How does a small helical protein grip a surface that mixes greasy side chains with charges and exposed backbone? This site on hydroxyacylglutathione hydrolase from Thermodesulfobacteriota poses that problem, spread over several loops and the helical end of the chain.

Target: MQIKQFRYYNDNLAYLVHGKTDAIAIDGGSVNDILGYLSKNGLTLKYVFNTHNHGDHTPGNQRLLNATNARFISCKDLAASKELTFETTSINIYETPGHTLDSICFHINDYLITGDTLFNGTVGNCFTGDETSFVNSLKKLSALGEQTIIYPGHDYVQPAMKFAKNHEIESSRIQAFLESYNPKHVFSTLSQEKGHNPFLRLDRPEIQKMLINNDLPVKTETELFQSLKKIEIWD

Starting binder: MTEREQMIKELETELFALRKIITGDDFNDFSIDTKIALFSELKKSKRRLERLEAGEDDDDDDDDDEPVIF

Modelled complex:
Amino acid sequence: MQIKQFRYYNDNLAYLVHGKTDAIAIDGGSVNDILGYLSKNGLTLKYVFNTHNHGDHTPGNQRLLNATNARFISCKDLAASKELTFETTSINIYETPGHTLDSICFHINDYLITGDTLFNGTVGNCFTGDETSFVNSLKKLSALGEQTIIYPGHDYVQPAMKFAKNHEIESSRIQAFLESYNPKHVFSTLSQEKGHNPFLRLDRPEIQKMLINNDLPVKTETELFQSLKKIEIWD
Amino acid sequence: MTEREQMIKELETELFALRKIITGDDFNDFSIDTKIALFSELKKSKRRLERLEAGEDDDDDDDDDEPVIF
């Protein structure tokens, strides 16, 4: 089972999950590139999925469905099934509410397609207003194997590493990650995320000291998340 | 002040106002659509400011066909 990443718009990332004959498009906004890849590799598109229902992740859905015999399966129906077998590989679907109520992640072998829940170096904005649920979603993902490869919905590497640099968080790990950055293949490991993503490091004294120095609340994990998001917005 | 410097100042003022609203005590009382619109404007304005500070053209050729970012 292979995963091919495609960029569309400025920083959106689309995914094609495929075996020898069949494929799934996830957030497939790079329609022409996806169709070209399918044709070149003799692949049949079976499904169109989304990580969530935001308009920048769904613009390819109808075009892919019109150009193929693929079925669309909604975030809600995928979450209800929890698991799908595709070309003998198990795809696990995690409910990860916070960015949206319908946000899900796809776990396939060592790969995790996270949409706008977890990025490389940051996390999504909480549009539901329920930051406690978002924190719990991130903790669920953080419990996975450290070798897990994080495939996000946007390439936010540069602004995420700039934010971490401006606040002197783990500078040696930030430098190493930036040296390995490739805009044609955007990913991190969960091990790297635990080392450089401040939203996965809320328990660290250096994070809490920075928030206290900015007169922001630090009493609960949810407060730490909210306070750090405010720092990021002002960055 | 140059035209570029004037545009930078105007964007910095817009960004300050957006940041105040988004981090304000009332932000979670806004509708989801309003929250999305505010963050989308923040993202657009930050990107435009970065282009201007790097000496790039203010024309949004790179943003052609890009929808409002969520």

All structures and binding outcomes here come from computer prediction, and none is measured. The 70-residue binder begins with helix 1 against the target's K230, I233 and W234. Helix 2 reaches the target's F127, D11 and Y156, and an acidic tail passes its Y9. Changes always refer to binder residues.

## Trial 1: T23->K

Against the target, the T23->K form is predicted to perform far worse than the running best, our starting design. In helix 1, T23 packs against the target's K230, I233 and W234 and hydrogen-bonds to W234. With lysine, no reliable binding arrangement emerges. A long, positive side chain probably fits badly in this close space beside K230.

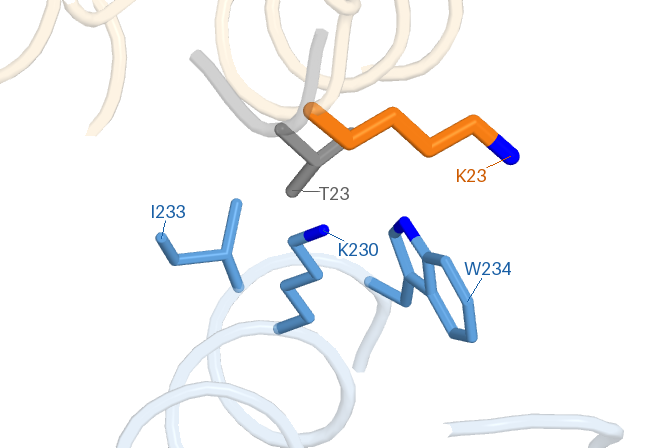
T23->K beside the target's K230, I233 and W234, with the old side chain gray, the new one orange and target residues blue. Each close-up shows one of several predicted models, with close polar atoms joined by dashes; only those that persist from model to model count as bonds in the text.

## Trial 2: I32->W and L42->R

Following I32->W and L42->R, the modelled complex is much less stable. These helix 2 residues originally graze the target's F127 and I233, respectively, and the variant cannot be placed with confidence. Added bulk or a charge near nonpolar surface could be responsible, but we cannot separate the two changes.

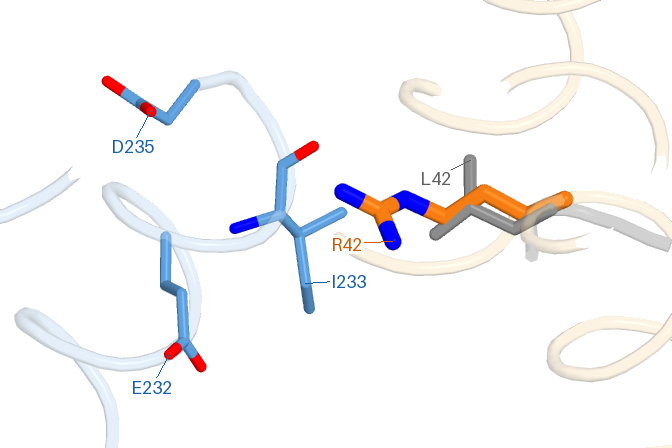
L42->R, overlaid on the earlier pose, near the target's E232, I233 and D235.

## Trial 3: R19->E and E66->R

The variant with R19->E and E66->R probably binds far worse. R19 in helix 1 packs on the target's I233 and W234 and hydrogen-bonds to the backbone of I233 and D235. E66 in the tail touches the target's Y9, close to the like charge of D11. The double reversal leaves no dependable pose. Glutamate at 19 may be repelled by the target's acidic chain end, though this pair cannot establish that.

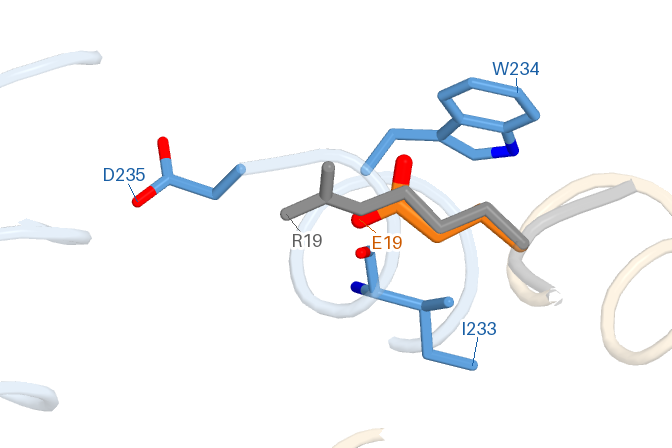
R19->E, overlaid on the earlier pose, with the target's I233, W234 and D235.

## Trial 4: T23->W

The T23->W form is predicted to fall far below the running best. Tryptophan still touches the target's K230 and W234 but loses the I233 contact and the hydrogen bond to W234. The binder's R19 also slips off I233. New hydrogen bonds from its R19 and K46 to the target backbone do not compensate. Both replacements suggest that position 23 needs a compact side chain.

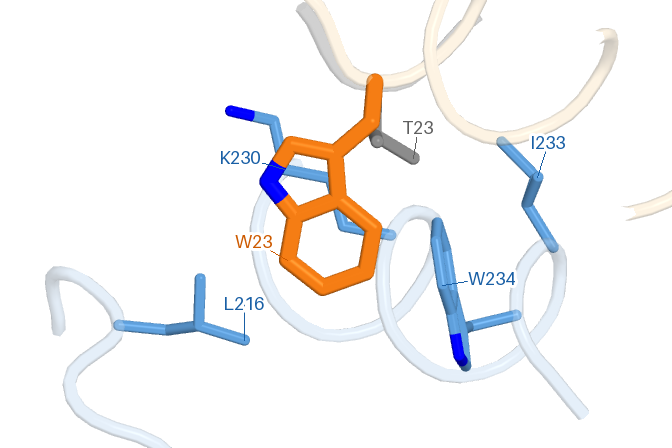
T23->W among the target's L216, K230, I233 and W234.

## Trial 5: D65->H

Following D65->H, the computed complex is about equally stable. The tail aspartate has no lasting target contact, and histidine only brushes the target's Y9, apparently too lightly to matter.

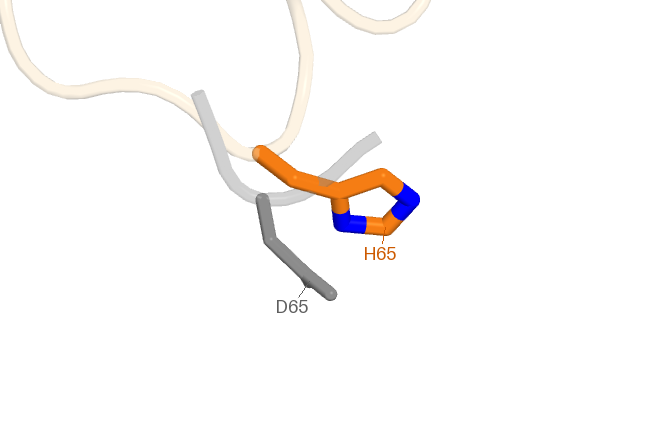
D65->H, with no target residue near enough to draw.

## Trial 6: F16->Y and D65->E

The variant with F16->Y and D65->E probably binds about equally well. Tyrosine keeps an aromatic ring from helix 1 against the target's W234, while position 65 stays out of contact. In the tail, E66 no longer lies near the target's D11, and P67 leaves its D56, with no evident net effect.

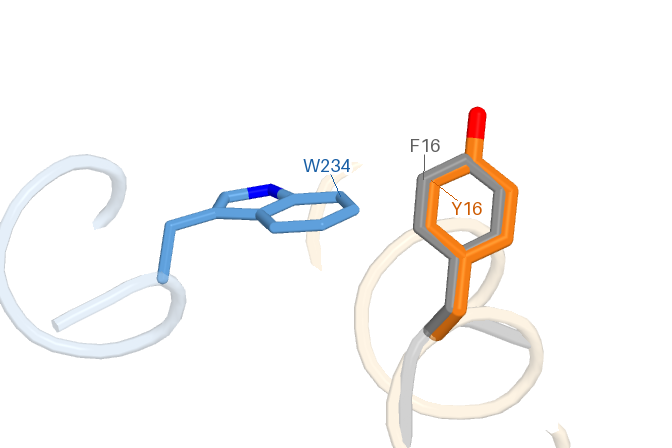
F16->Y next to the target's W234.

## Trial 7: E50->W

The E50->W form performs on a par with the running best in the prediction. Neither side chain at this helix 2 position engages the target steadily. A large hydrophobic ring offers little without a surface to cover.

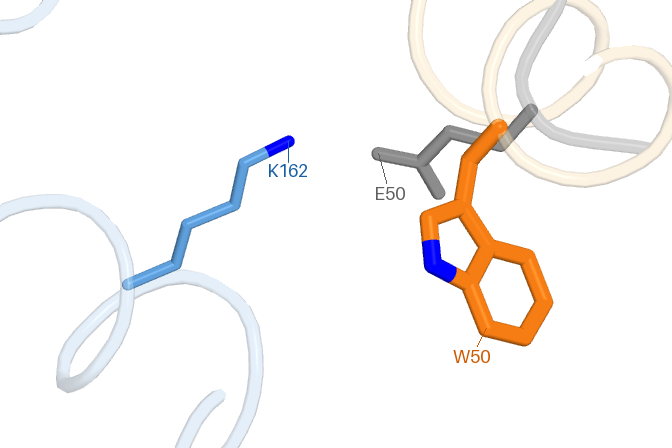
E50->W with the target's K162.

## Trial 8: R19->V

Following R19->V, the predicted complex is less stable. Valine keeps none of arginine's contacts with the target's I233, W234 and D235, and the binder adopts a different pose. A short, neutral side chain seems to lack the reach, and perhaps the charge, that this spot favors.

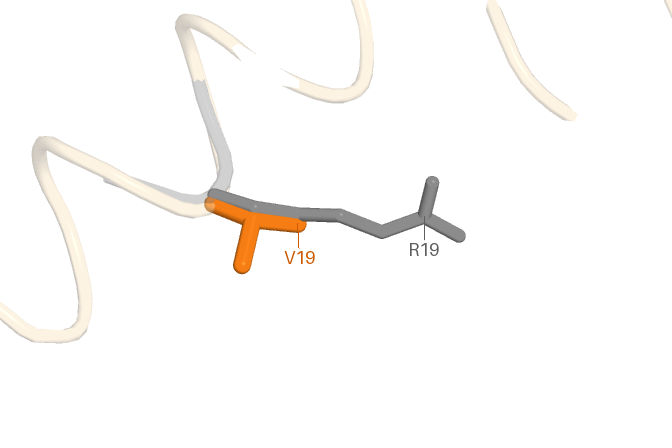
R19->V, with the old binder overlaid on the new pose and no target residue near enough to draw.

## Trial 9: F39->E and F70->K

The variant with F39->E and F70->K probably binds far worse. F39 in helix 2 lies against the target's N125, F127 and I233, while the terminal F70 skims its H99, D116, F127 and H154. With both rings exchanged for charges, no convincing complex forms. Burying a charge is costly, but either change could be the cause.

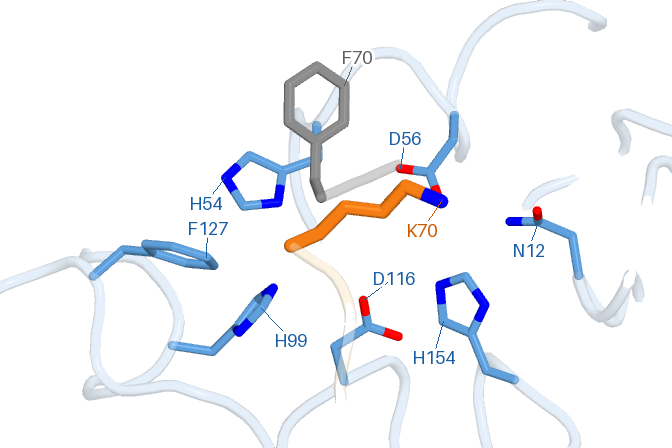
F70->K amid target residues including H54, H99, D116, F127 and H154.

## Trial 10: R19->K and I32->E

The form with R19->K and I32->E is predicted to perform better than the running best. Lysine gives up arginine's backbone hydrogen bonds yet still packs on the target's I233 and W234, suggesting that length and positive charge matter more than those bonds. E32 rests against the target's F127, which isoleucine only grazed. The binder's F70 also settles onto F127, and its E66 is no longer close to the target's D11. Neither change can be credited alone, and both are carried forward in the new running best.

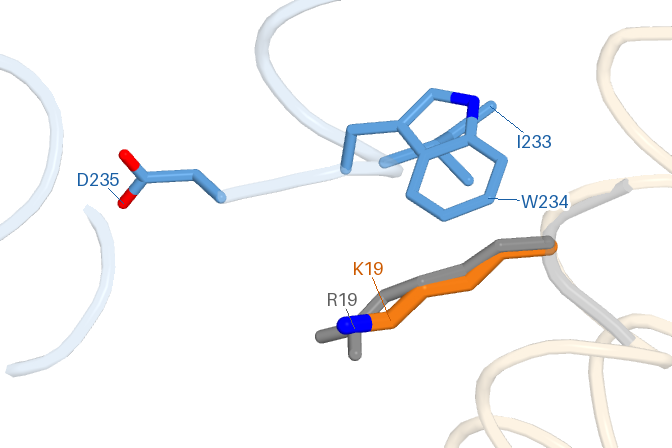
R19->K beside the target's I233, W234 and D235.

## Trial 11: V68->I

Following V68->I, the modelled complex is about as stable as the running best. This tail position makes no persistent target contact with either residue, so the extra carbon has nothing to pack against.

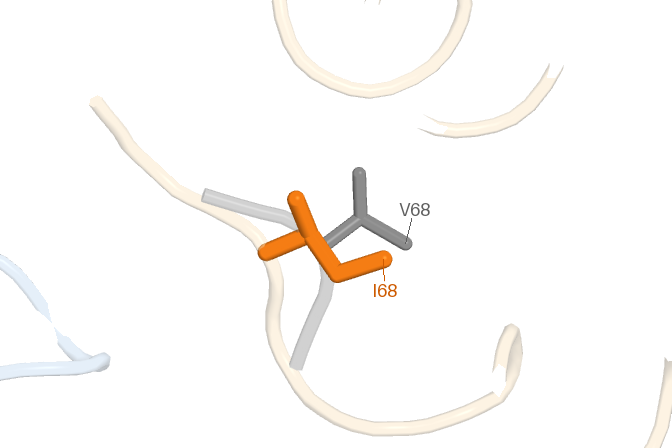
V68->I, with no target residue in drawing range.

## Trial 12: K20->R and N28->Q

The variant with K20->R and N28->Q probably binds about equally well. Both changes conserve the chemistry. Arginine in helix 1 lies against the target's W234 as lysine does, and glutamine in the loop between the helices keeps asparagine's hydrogen bond to the target's E131.

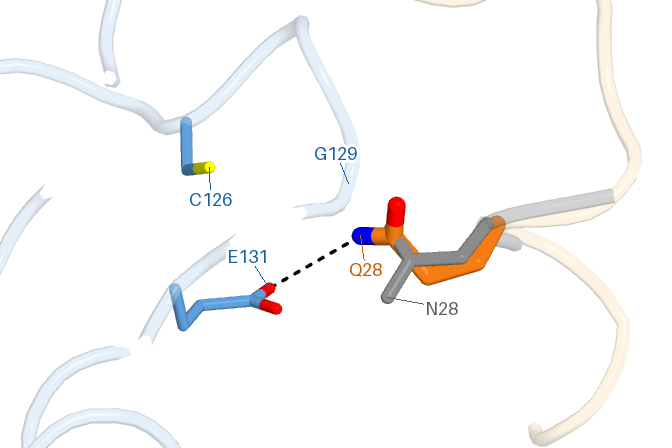
N28->Q near the target's C126, G129 and E131.

## Trial 13: F39->V

The F39->V form is predicted to match the running best. Valine keeps the contact with the target's F127 but loses N125 and I233, while the binder's L42 now packs on I233. A smaller nonpolar residue seems sufficient, perhaps because a neighbor takes over part of the job.

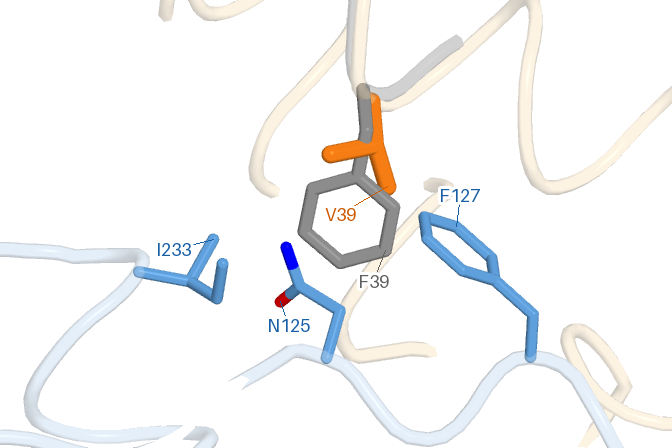
F39->V with the target's N125, F127 and I233.

## Trial 14: K20->A and F70->Q

Following K20->A and F70->Q, the computed complex is much less stable. In the running best, K20 packs on the target's W234, and F70 packs on its H54 and F127 while making a backbone hydrogen bond to Y156. The variant has no trustworthy pose. Both large losses involving F70 hint that its ring matters, but each includes a second change.

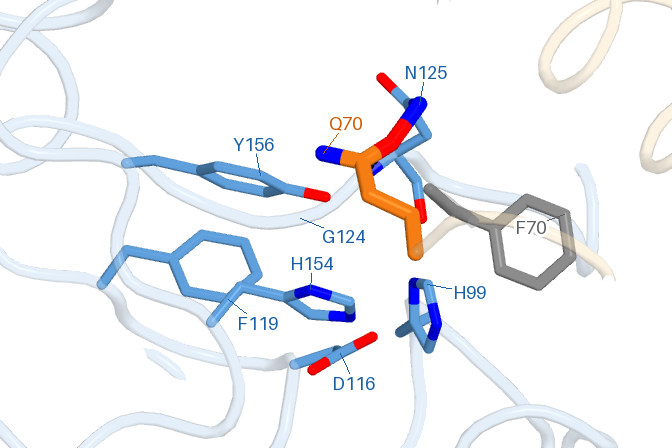
F70->Q among target residues including H99, D116, N125, H154 and Y156.

## Trial 15: E66->R

The E66->R variant probably binds about as well as the running best. Glutamate touches the target's Y9 and hydrogen-bonds to the N10 backbone, whereas arginine packs against both. This tolerance points toward R19->E as the trouble in trial 3, although the surrounding design now differs.

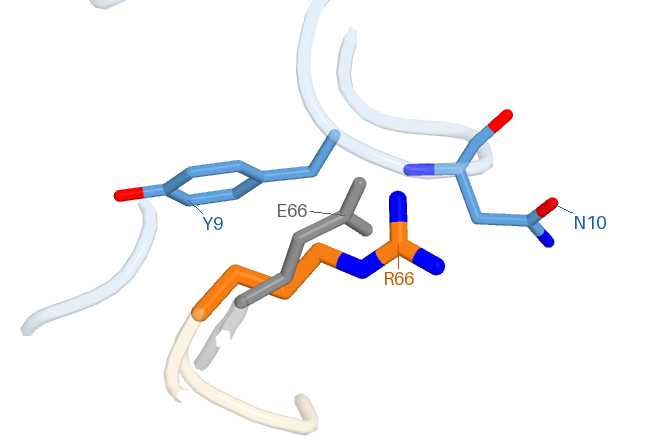
E66->R beside the target's Y9 and N10.

## Trial 16: D62->Y

The D62->Y form is predicted to outperform the running best. Aspartate has no steady partner, but tyrosine packs against the target's N10. Other tail contacts shift too: D61 hydrogen-bonds to N10, I69 packs on the target's H54, and F70 trades its F127 contact for a backbone hydrogen bond to the target's N125. The ring plausibly helps anchor a flexible, acidic tail. This change is carried forward.

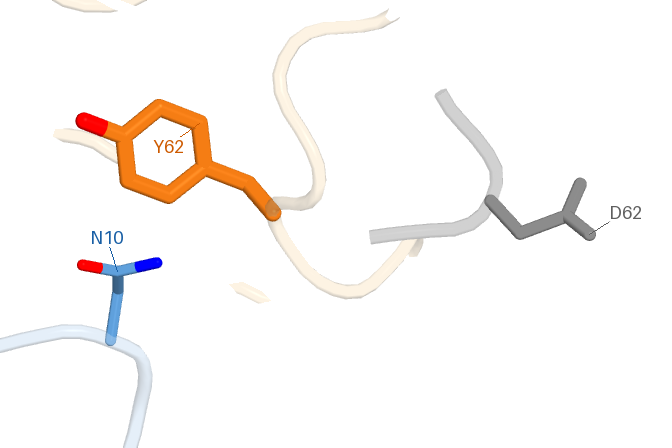
D62->Y at the target's N10, with the old binder overlaid on the new pose.

## Trial 17: F16->G

Following F16->G, the predicted complex is less stable. Phenylalanine packs against the target's W234, which glycine scarcely reaches. Since tyrosine is tolerated here, the missing ring is a likely cause, and glycine may also loosen helix 1.

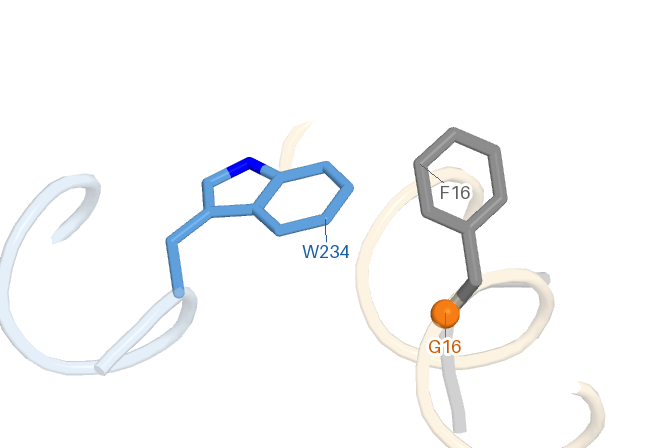
F16->G next to the target's W234.

## What the target asks of a binder

The best design overall comes from trial 16 and carries R19->K, I32->E and D62->Y. It is predicted to bind far better than the start, with a confidently modelled interface.

Final binder: MTEREQMIKELETELFALKKIITGDDFNDFSEDTKIALFSELKKSKRRLERLEAGEDDDDDYDDDEPVIF

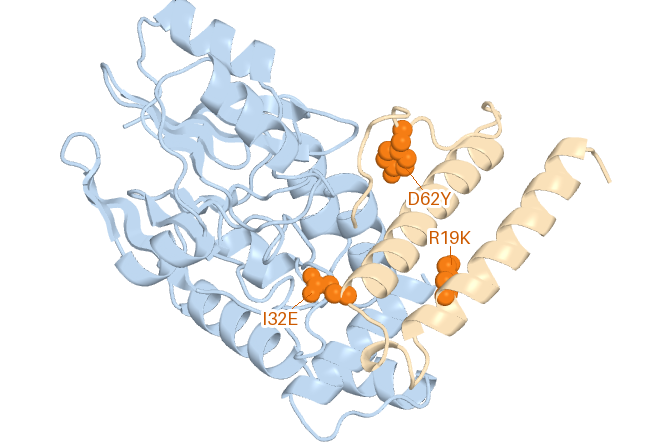
The final complex, with the target pale blue, the binder pale orange and side chains that differ from the start as orange spheres.

Around the target's I233 and W234, the predictions favor an aromatic ring at binder position 16, a long positive side chain at 19 and compact threonine at 23, supported by I22 and lysine or arginine at 20. Against the target's F127, the favored design places E32, K35, I36 and a nonpolar residue at 39, where valine serves about as well as phenylalanine. The binder's K43 supplies a salt bridge to the target's D11 and a hydrogen bond to its Y156. In the tail, the predictions favor tyrosine at 62 against the target's N10, with P67 and I69 covering its G55 and D56, and F70 on its Y156.

The predictions argue against lysine or tryptophan at 23, a short side chain at 19 and loss of the ring at 16. Less certainly, because the changes come in pairs, they disfavor acids at 19 or 39, tryptophan at 32, arginine at 42, alanine at 20 and polar replacements for F70. The changes tried at 50, 65, 66 and 68 make little predicted difference on their own.